# Designing a minibinder against the UPF0122 protein CVV04_02905

A single tryptophan stands out in the sequence of CVV04_02905, a UPF0122 protein from Firmicutes bacterium HGW-Firmicutes-9. It sits in a helix near the N-terminus of this target, whose later helices mix leucines with charged and polar residues. The starting binder was a 72-residue miniprotein with two helices. Nothing was tested at the bench, so all structures and binding outcomes here are computed predictions.

Target sequence: MDRLVELGQLMDWYGAFLTERQRSLVRQYAYEDCSLGEIAEREGISRQAVRDAILTAETELKNMESKLNLIETNEKLRVLIEQLDNTQLNEAQKDLLRQIRELVSEEEDGV

Starting binder: MSRRERLRRRLIRQRWLFLRFFLEMLAALLKSDDGDGGEGDDDEDERQREAREIVRRALDYFDEAFDRMERA

Here is the predicted structure of the unmutated complex.
């Protein structure tokens, strides 16, 4: 798996556990595809400081996944739920599958 | 453990309990549809059995992950 794609997944699941500073730097690096040099210029710090902060954050995120395994489990569930689309379900079963799919893929928005 | 970590874990656990509940409801509907006894279309019966097996495997993965969240 591409390192930036993996870091983005880690951020989606565990980013709330990082400091605001760490989230901002990792978001620029993983979501906005900024280079370390571009981030350093924008933030007014050295390229090495950006690299070190992102590596520290990435290590913390990986430690959480190693303990909780939420990303891997969600991926397995998503694959199985997609396989249900290839089976023959009645209307009530399809309605439940739709709700299940929303929960597996849903990002909660309280607004 | 920080306050943010506790809140995030509680939200994930709550969402996964709802997901398990809906999977169990789907499993129940799959069983009731099969209640007539088995002379139906073999392809439809096989797809229904496949669907039930998929749901059972999903519940097994979910139970394992839930146990990890409770221990962590």
């Amino acid at each position: 798996m591409d390192r930036l794609v993996e870091l983005g997944q880690l951020m989606d699941w565990y980013g709330a556990f990082l400091t605001e500073r760490q989230r901002s730097l990792v978001r620029q690096y993983a979501y906005e595809d900024c280079s370390l040099g571009e981030i350093a210029e924008r933030e007014g710090i050295s390229r090495q400081a950006v690299r070190d902060a992102i590596l520290t954050a990435e290590t913390e995120l990986k430690n959480m996944e190693s303990k909780l395994n939420l990303i891997e489990t969600n991926e397995k569930l998503r694959v199985l739920i997609e396989q249900l689309d290839n089976t023959q379900l009645n209307e009530a079963q399809k309605d439940l599958l739709r709700q299940i799919r929303e929960l597996v893929s849903e990002e909660e928005d309280g607004v | 453990m920080s306050r943010r970590e506790r809140l995030r874990r509680r939200l994930i656990r709550q969402r996964w309990l709802f997901l398990r509940f809906f999977l169990e409801m789907l499993a129940a509907l799959l069983k009731s549809d099969d209640g007539d006894g088995g002379e139906g279309d073999d392809d439809e019966d096989e797809r229904q059995r496949e669907a039930r097996e998929i749901v059972r495997r999903a519940l097994d993965y979910f139970d394992e992950a839930f146990d990890r969240m409770e221990r962590a």

Each trial made one or more mutations in the running best, initially the starting binder, and was compared with it.

## Trial 1: Phe18Val

Phe18Val, in the binder's first helix, had a neutral predicted effect. It replaced an aromatic ring with a small, branched side chain. Neither the starting binder nor the variant could be placed reliably on the target, so there were no contacts to compare. The starting binder remained the running best.

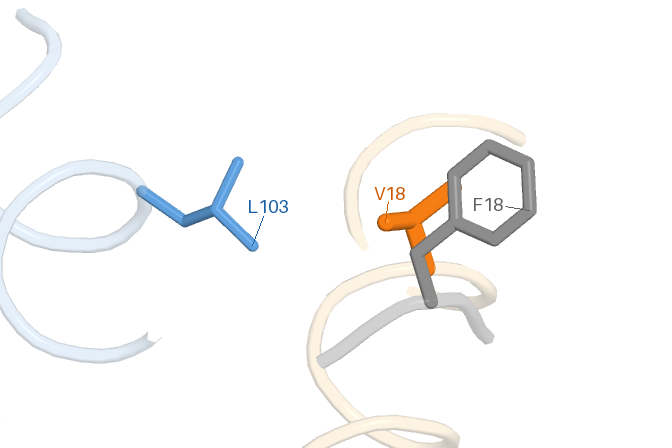
Phe18Val near target Leu103, with the old side chain in gray, the new one in orange and target residues in blue. These views use one predicted model apiece and draw its polar contacts as dashes; the discussion ignores those that don't recur across predictions.

## Trial 2: Arg4Pro and Arg15Thr

The predicted effect of Arg4Pro with Arg15Thr was negative. Both mutations removed positive charge from the first helix. Proline and threonine also favor helices less than arginine does, which may have contributed, but without a dependable binding arrangement the cause could not be traced. Neither was kept.

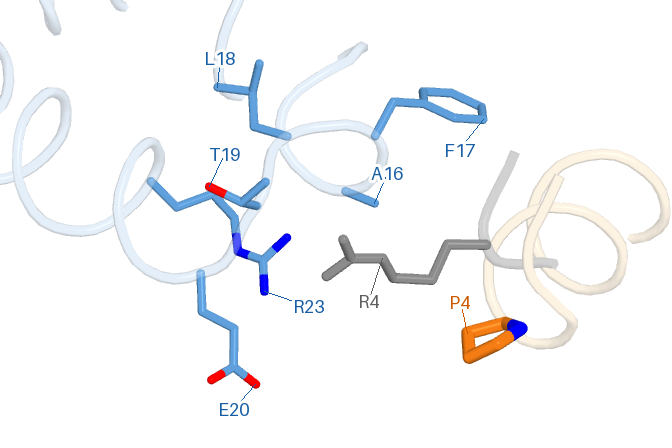
Arg4Pro with target Ala16, Phe17, Leu18, Thr19, Glu20 and Arg23.

## Trial 3: Arg15Lys and Phe18Tyr

Arg15Lys and Phe18Tyr together left predicted binding essentially unchanged. Both were conservative mutations in the first helix, one preserving a positive charge and the other an aromatic ring. The binder still had no well-defined position on the target, and the running best stood.

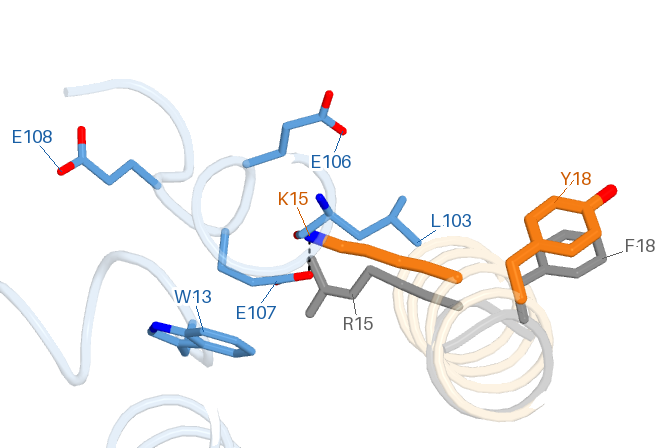
Arg15Lys and Phe18Tyr with target Trp13, Leu103, Glu106, Glu107 and Glu108.

## Trial 4: Tyr61Ala

For Tyr61Ala, in the second helix, the predicted effect was neutral, and the mutation was dropped. Cutting a large ring back to a methyl group usually tests what that ring contributes. Here, with no reliable interface before or after, the result said little about the position.

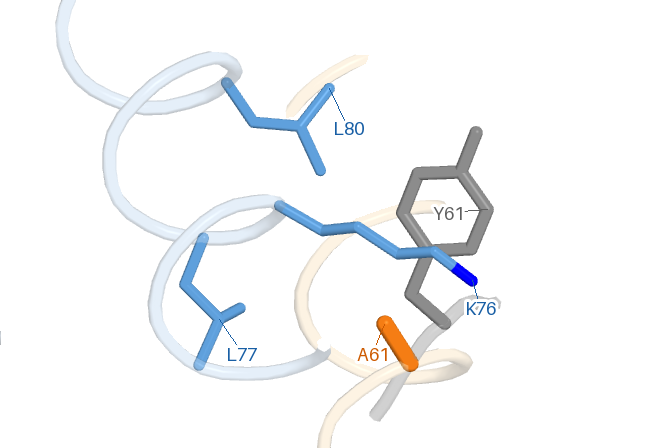
Tyr61Ala with target Lys76, Leu77 and Leu80.

## Trial 5: Leu23Val and Ala72Leu

Leu23Val and Ala72Leu had a large positive predicted effect. For the first time, the binder took up a well-defined position. Val23, in its first helix, rested against target Ile100, while Leu72, at its C-terminus beyond the second helix, met target Leu68.

Both contacts paired hydrophobic side chains. A shorter residue at 23 may have let the helix settle against the target, and a longer one at 72 may have anchored the tail. Because they arrived together, neither could be given the credit. Both entered the running best.

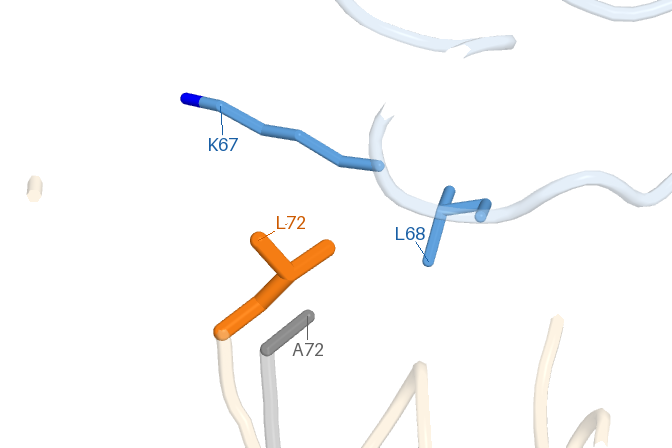
Ala72Leu with target Lys67 and Leu68.

## Trial 6: Arg15Leu and Tyr61Phe

Combining Arg15Leu with Tyr61Phe gave a strongly negative predicted effect. In the running best, binder Arg15 formed a salt bridge with target Glu106 and a hydrogen bond to the backbone of target Leu103. Binder Tyr61 lay against target Lys76 and Leu80.

The variant could no longer be placed with confidence. Leucine cannot make arginine's polar interactions, and phenylalanine lacks tyrosine's hydroxyl, although no hydrogen bond to the target had been seen for that group. Either mutation could have been responsible, and both were discarded.

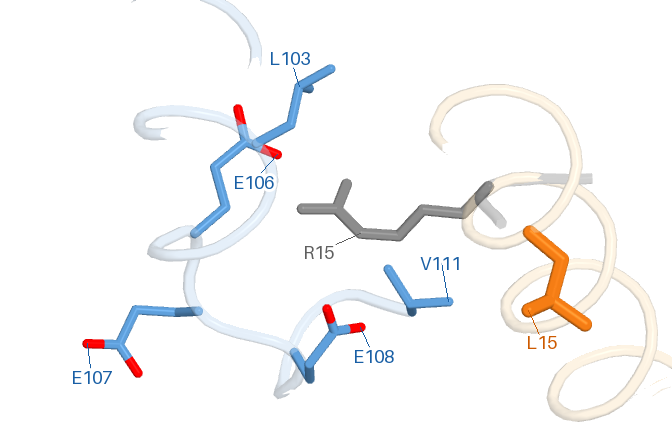
Arg15Leu, laid onto the earlier design's pose, with target Leu103, Glu106, Glu107, Glu108 and Val111.

## Trial 7: Arg15Ile and Leu26Tyr

With Arg15Ile and Leu26Tyr, both in the first helix, the predicted effect was neutral. Ile15 gave up the salt bridge and backbone hydrogen bond and only grazed target Leu70. Binder Leu26 had nestled against target Gln93 and Ile100, whereas Tyr26 found no consistent partner.

The whole binder shifted. Its Arg9 left target Phe17, and its Trp16 left target Trp13 and Leu70. Meanwhile, binder Arg3 gained a salt bridge to target Glu20, at the price of lying against the like-charged target Arg23. The Arg15 salt bridge was therefore dispensable in this altered arrangement, and a similar outcome concealed a different interface. The running best was unchanged.

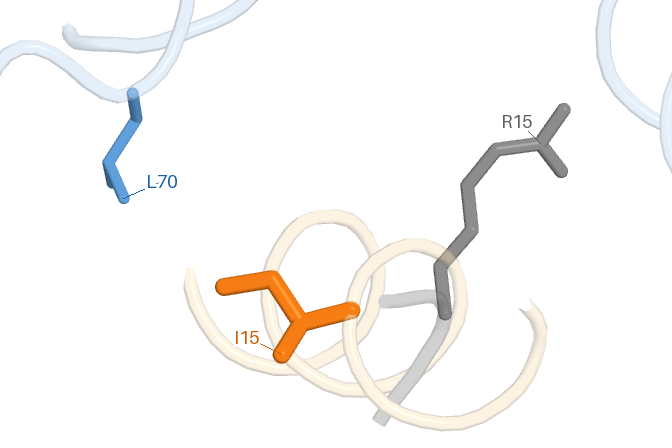
Arg15Ile with target Leu70, the old binder laid onto the new pose.

## Trial 8: Phe22Asn

The predicted effect of Phe22Asn was large and positive. In the first helix, binder Phe22 had pressed against target Gln99, Ile100 and Leu103. Asn22 stayed in contact with Ile100 and Leu103, also reached Leu96, and formed a hydrogen bond to Gln99. Binder Arg15 gained a hydrogen bond to the backbone of target Glu106.

This patch of the target places a polar amide beside hydrophobic side chains. Asparagine probably suited it by pairing with that amide while taking up less room than a ring. As the only mutation, Phe22Asn accounted for the gain, and it joined the running best.

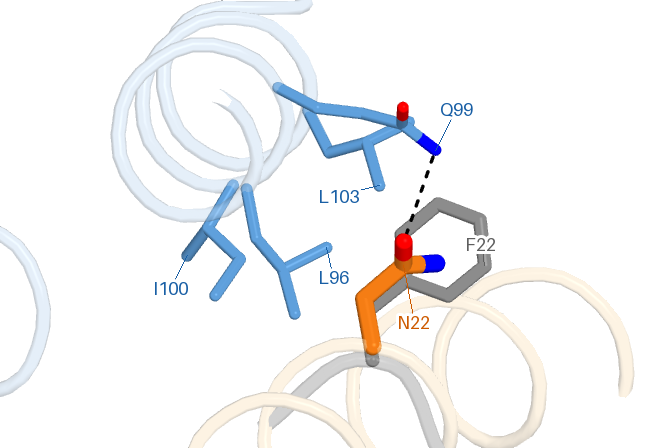
Phe22Asn with target Leu96, Gln99, Ile100 and Leu103.

## Trial 9: Leu29Ser, Arg47Asn and Ile54Leu

Leu29Ser, Arg47Asn and Ile54Leu were, as a set, neutral for predicted binding. In the first helix, Leu29 had touched target Ala92 and Gln93, with a backbone hydrogen bond to the latter. Ser29 retained only a hydrogen bond to Gln93. In the second helix, Asn47 met target Gln88 as arginine had, and Leu54 kept target Gln83 and Leu84 but lost Leu80.

Elsewhere, binder Leu19 gained target Ile100, binder Met25 replaced Asn22 against target Leu96, and binder Arg68 lost hydrogen bonds to the backbone of target Ser66 and Lys67. Gains and losses may have balanced. None of the mutations was retained.

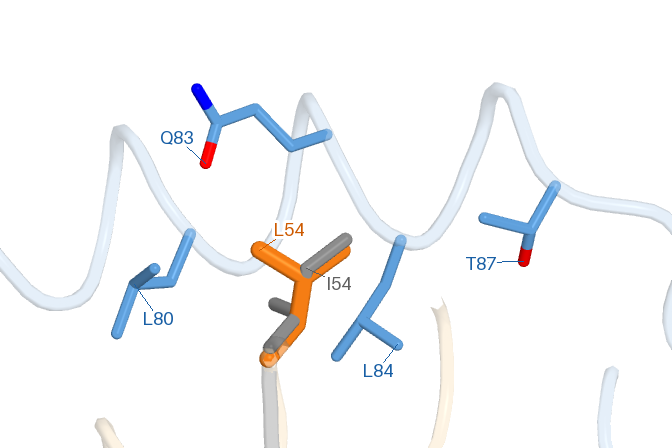
Ile54Leu with target Leu80, Gln83, Leu84 and Thr87.

## Trial 10: Arg47Asn

On its own, Arg47Asn made no appreciable predicted difference. Binder Arg47 had leaned on target Gln88. Asn47 did likewise, added contact with target Thr87 and formed a hydrogen bond to the Gln88 backbone, while binder Trp16 lost touch with target Asn74. This polar spot, where a target helix runs into a loop, seemed to accept either side chain. The running best kept arginine.

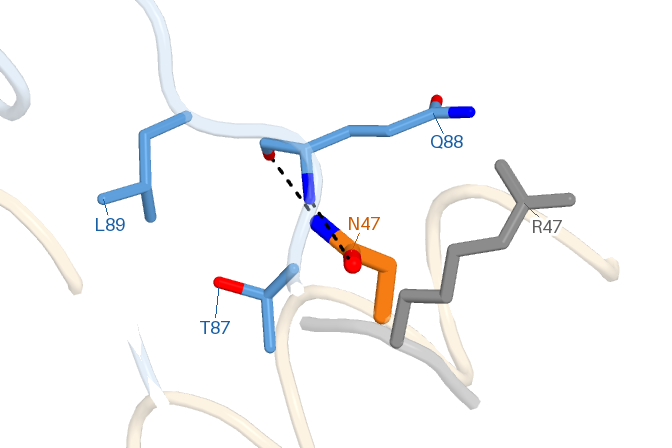
Arg47Asn with target Thr87, Gln88 and Leu89.

## Trial 11: Arg8Met, Ile54Gln and Leu72Tyr

A large negative predicted effect followed from Arg8Met, Ile54Gln and Leu72Tyr. Binder Arg8 had lain against target Ala16 and Phe17, with a salt bridge to Glu108 and a hydrogen bond to the Asp109 backbone. Binder Ile54 had fitted among target Leu80, Gln83 and Leu84, and binder Leu72 against target Lys67 and Leu68.

The variant had no dependable placement. Methionine removed a charge, glutamine brought a polar group to a leucine-rich patch, and tyrosine added bulk at the tail. Each was a plausible cause, but the trial could not separate them. All were dropped.

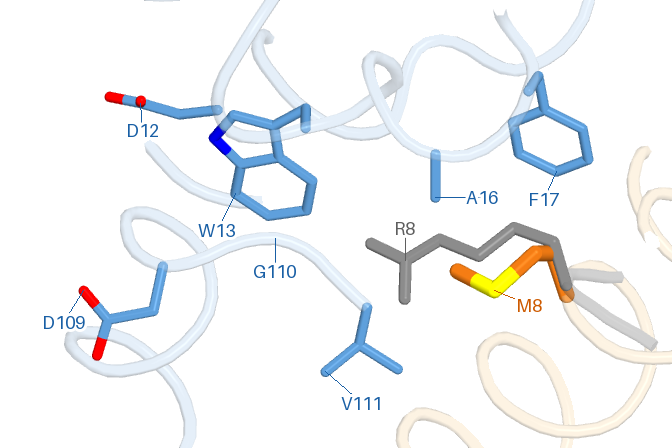
Arg8Met with target Asp12, Trp13, Ala16, Phe17, Asp109, Gly110 and Val111.

## Trial 12: Leu19Gln

Leu19Gln, in the first helix, was strongly negative in its predicted effect. Binder Leu19 had sat against target Leu103 and Val104, and with glutamine there the binding arrangement became uncertain.

Burying an amide without a hydrogen-bond partner is costly, which likely explained the loss. Asn22, just one helical turn away, had target Gln99 to pair with, whereas the target residues touching position 19 were purely hydrophobic. Leucine stayed.

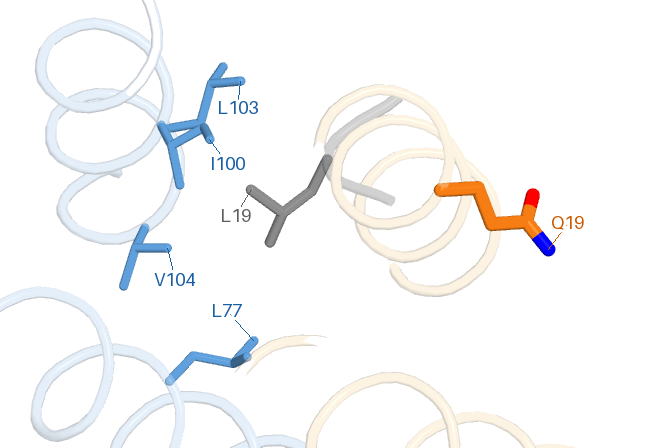
Leu19Gln, laid onto the earlier design's pose, with target Leu77, Ile100, Leu103 and Val104.

## Trial 13: Arg4Glu, Ile54Leu and Phe62Ala

For Arg4Glu, Ile54Leu and Phe62Ala together, the predicted effect was large and negative. Binder Arg4 had hydrogen-bonded to the backbone of target Val111 while lying near the like-charged target Arg23. Glu4 lost that bond and faced another like charge, target Glu20. Leu54 again lost target Leu80. Binder Phe62 had covered target Leu77, but Ala62 made no lasting contact.

Binder Met25 and Leu29 gained target Leu96, and binder Asp33 hydrogen-bonded to target Asn90. However, binder Arg8, Trp16 and Asn22 lost target Phe17, Asn74 and Leu96, respectively. Uncovering Leu77 and placing an acid near Glu20 were both reasonable suspects, though neither was isolated. The variant was set aside.

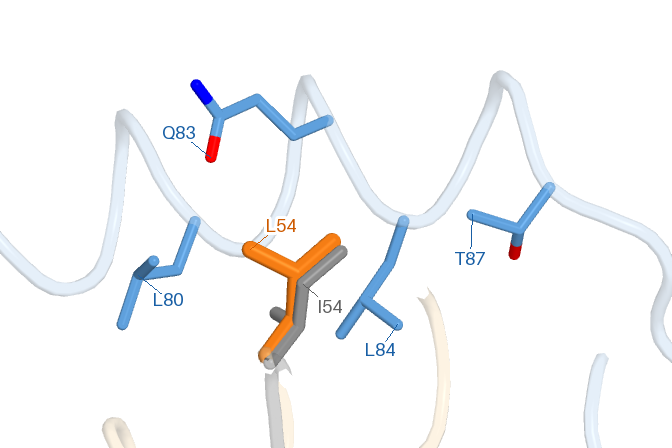
Ile54Leu with target Leu80, Gln83, Leu84 and Thr87.

## Trial 14: Leu26Ile and Asp33His

Leu26Ile with Asp33His produced a sharply negative predicted effect. In the first helix, binder Leu26 had filled a space among target Gln93, Leu96 and Ile100, while binder Asp33 only brushed target Asn90 and Gln93. The variant could not be positioned reliably.

Isoleucine branches closer to the backbone than leucine and may have fitted poorly. Yet tyrosine at 26 had been tolerated in the shifted arrangement of trial 7, and His33 could also have been the cause. Neither mutation was kept.

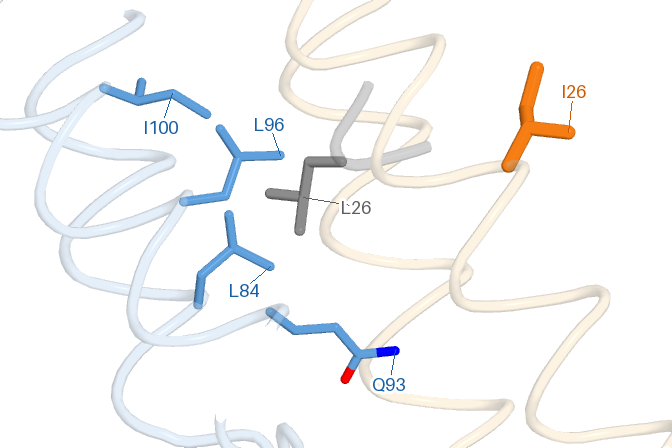
Leu26Ile, laid onto the earlier design's pose, with target Leu84, Gln93, Leu96 and Ile100.

## Trial 15: Tyr61Lys

The predicted effect of Tyr61Lys was strongly negative. Binder Tyr61 had spanned target Lys76 and Leu80. Lys61 still touched Lys76 but exchanged Leu80 for Leu77. Farther away, binder Arg9 lost target Phe17, and binder Trp16 lost target Asn74 and Leu77.

A flexible, charged chain was probably a poor replacement for a broad ring on this surface, especially beside another lysine. The neutral result for alanine in trial 4 had come before there was a defined interface to disturb. Tyrosine remained in the running best.

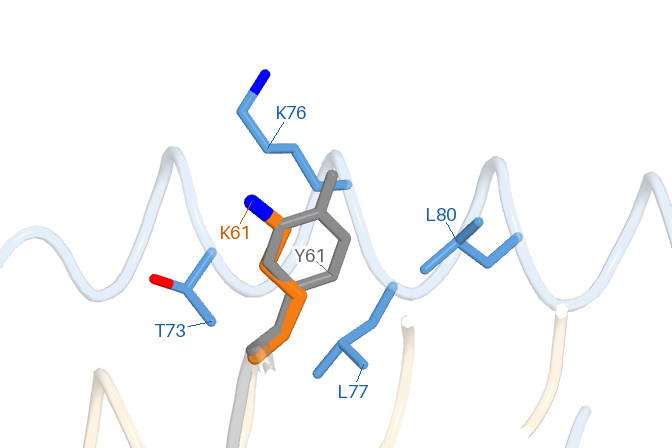
Tyr61Lys with target Thr73, Lys76, Leu77 and Leu80.

## Trial 16: Glu5Ala, Glu50Arg and Ile54Leu

Glu5Ala, Glu50Arg and Ile54Leu had a positive predicted effect. Each new side chain kept its predecessor's target partners: Ala5 touched Phe17, Arg50 touched Thr87, and Leu54 lay among Leu80, Gln83 and Leu84. Binder Leu19 gained target Ile100. Binder Arg8 and Arg9 lost target Phe17, and binder Arg15 lost its hydrogen bond to the target Leu103 backbone.

These contacts did not clearly explain the gain. Removing two glutamates and adding an arginine may have suited a target that is acidic overall. Ile54Leu had now appeared in neutral, negative and positive combinations, so its own contribution was unresolved. All three were carried into the running best.

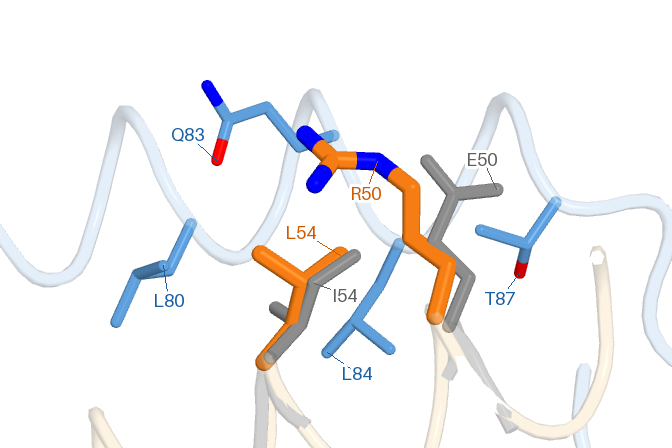
Ile54Leu and Glu50Arg with target Leu80, Gln83, Leu84 and Thr87.

## Trial 17: Arg47Asn

In this new background, Arg47Asn was again neutral in its predicted effect. Binder Arg47 now touched target Thr87 and Gln88 and hydrogen-bonded to Gln88. Asn47 preserved both contacts and bonded to the Gln88 backbone, apparently an even exchange. Arginine was retained.

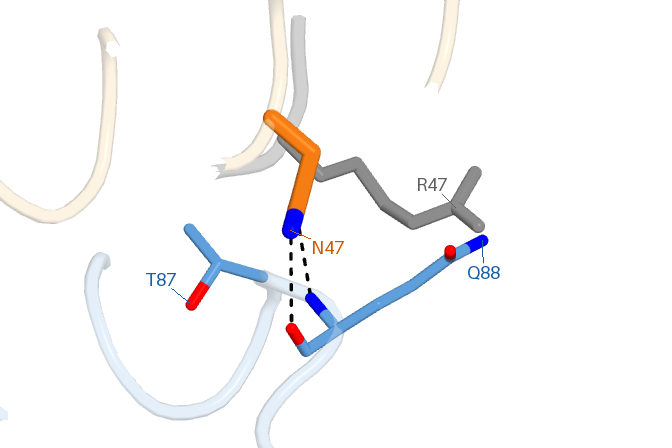
Arg47Asn with target Thr87 and Gln88.

## The best design

The best design overall came from trial 16 and carried Glu5Ala, Phe22Asn, Leu23Val, Glu50Arg, Ile54Leu and Ala72Leu. Its predicted binding was far better than the starting binder's, and its interface was modelled with confidence.

Final binder: MSRRARLRRRLIRQRWLFLRFNVEMLAALLKSDDGDGGEGDDDEDERQRRARELVRRALDYFDEAFDRMERL

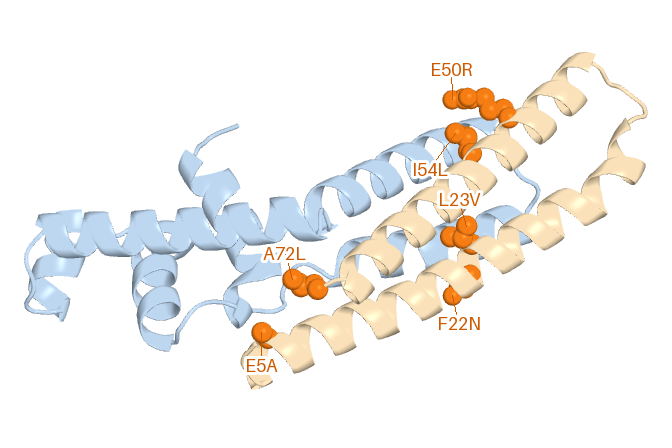
The final complex, with the target in pale blue, the binder in pale orange and side chains that differ from the start as orange spheres.

## What this target wants from a binder

The predictions favored a largely hydrophobic first-helix face against target Leu96, Ile100, Leu103 and Val104, supplied by binder Leu19, Val23 and Leu26. Within that face, position 22 preferred a small polar residue able to bond with target Gln99. Single mutations gave direct support for Leu19 and Asn22.

On the second helix, the predictions favored tyrosine over lysine at 61, across target Lys76, Leu77 and Leu80. Binder Leu54 and Phe62 extended the cover over target Leu77, Leu80 and Leu84, and binder Leu72 met target Met64 and Leu68. Evidence for these hydrophobic residues, as for Val23 and Leu26, came from combined mutations.

In the final model, binder Ile12 and Trp16 lay against the target's lone tryptophan, Trp13, and its Leu70, though neither position was varied. Binder Arg8 hydrogen-bonded to the backbone of target Asp12 and Trp13, and binder Arg15 paired with target Glu106, a salt bridge that one shifted variant managed without. Position 47 accepted arginine or asparagine.

The predictions argued most directly against glutamine at 19, lysine at 61 and a return to phenylalanine at 22. More tentatively, they discouraged trimming Phe62, making position 54 polar or putting an acid near target Glu20. In general, they favored keeping the target's hydrophobic patches covered and placing polar groups where a partner was within reach.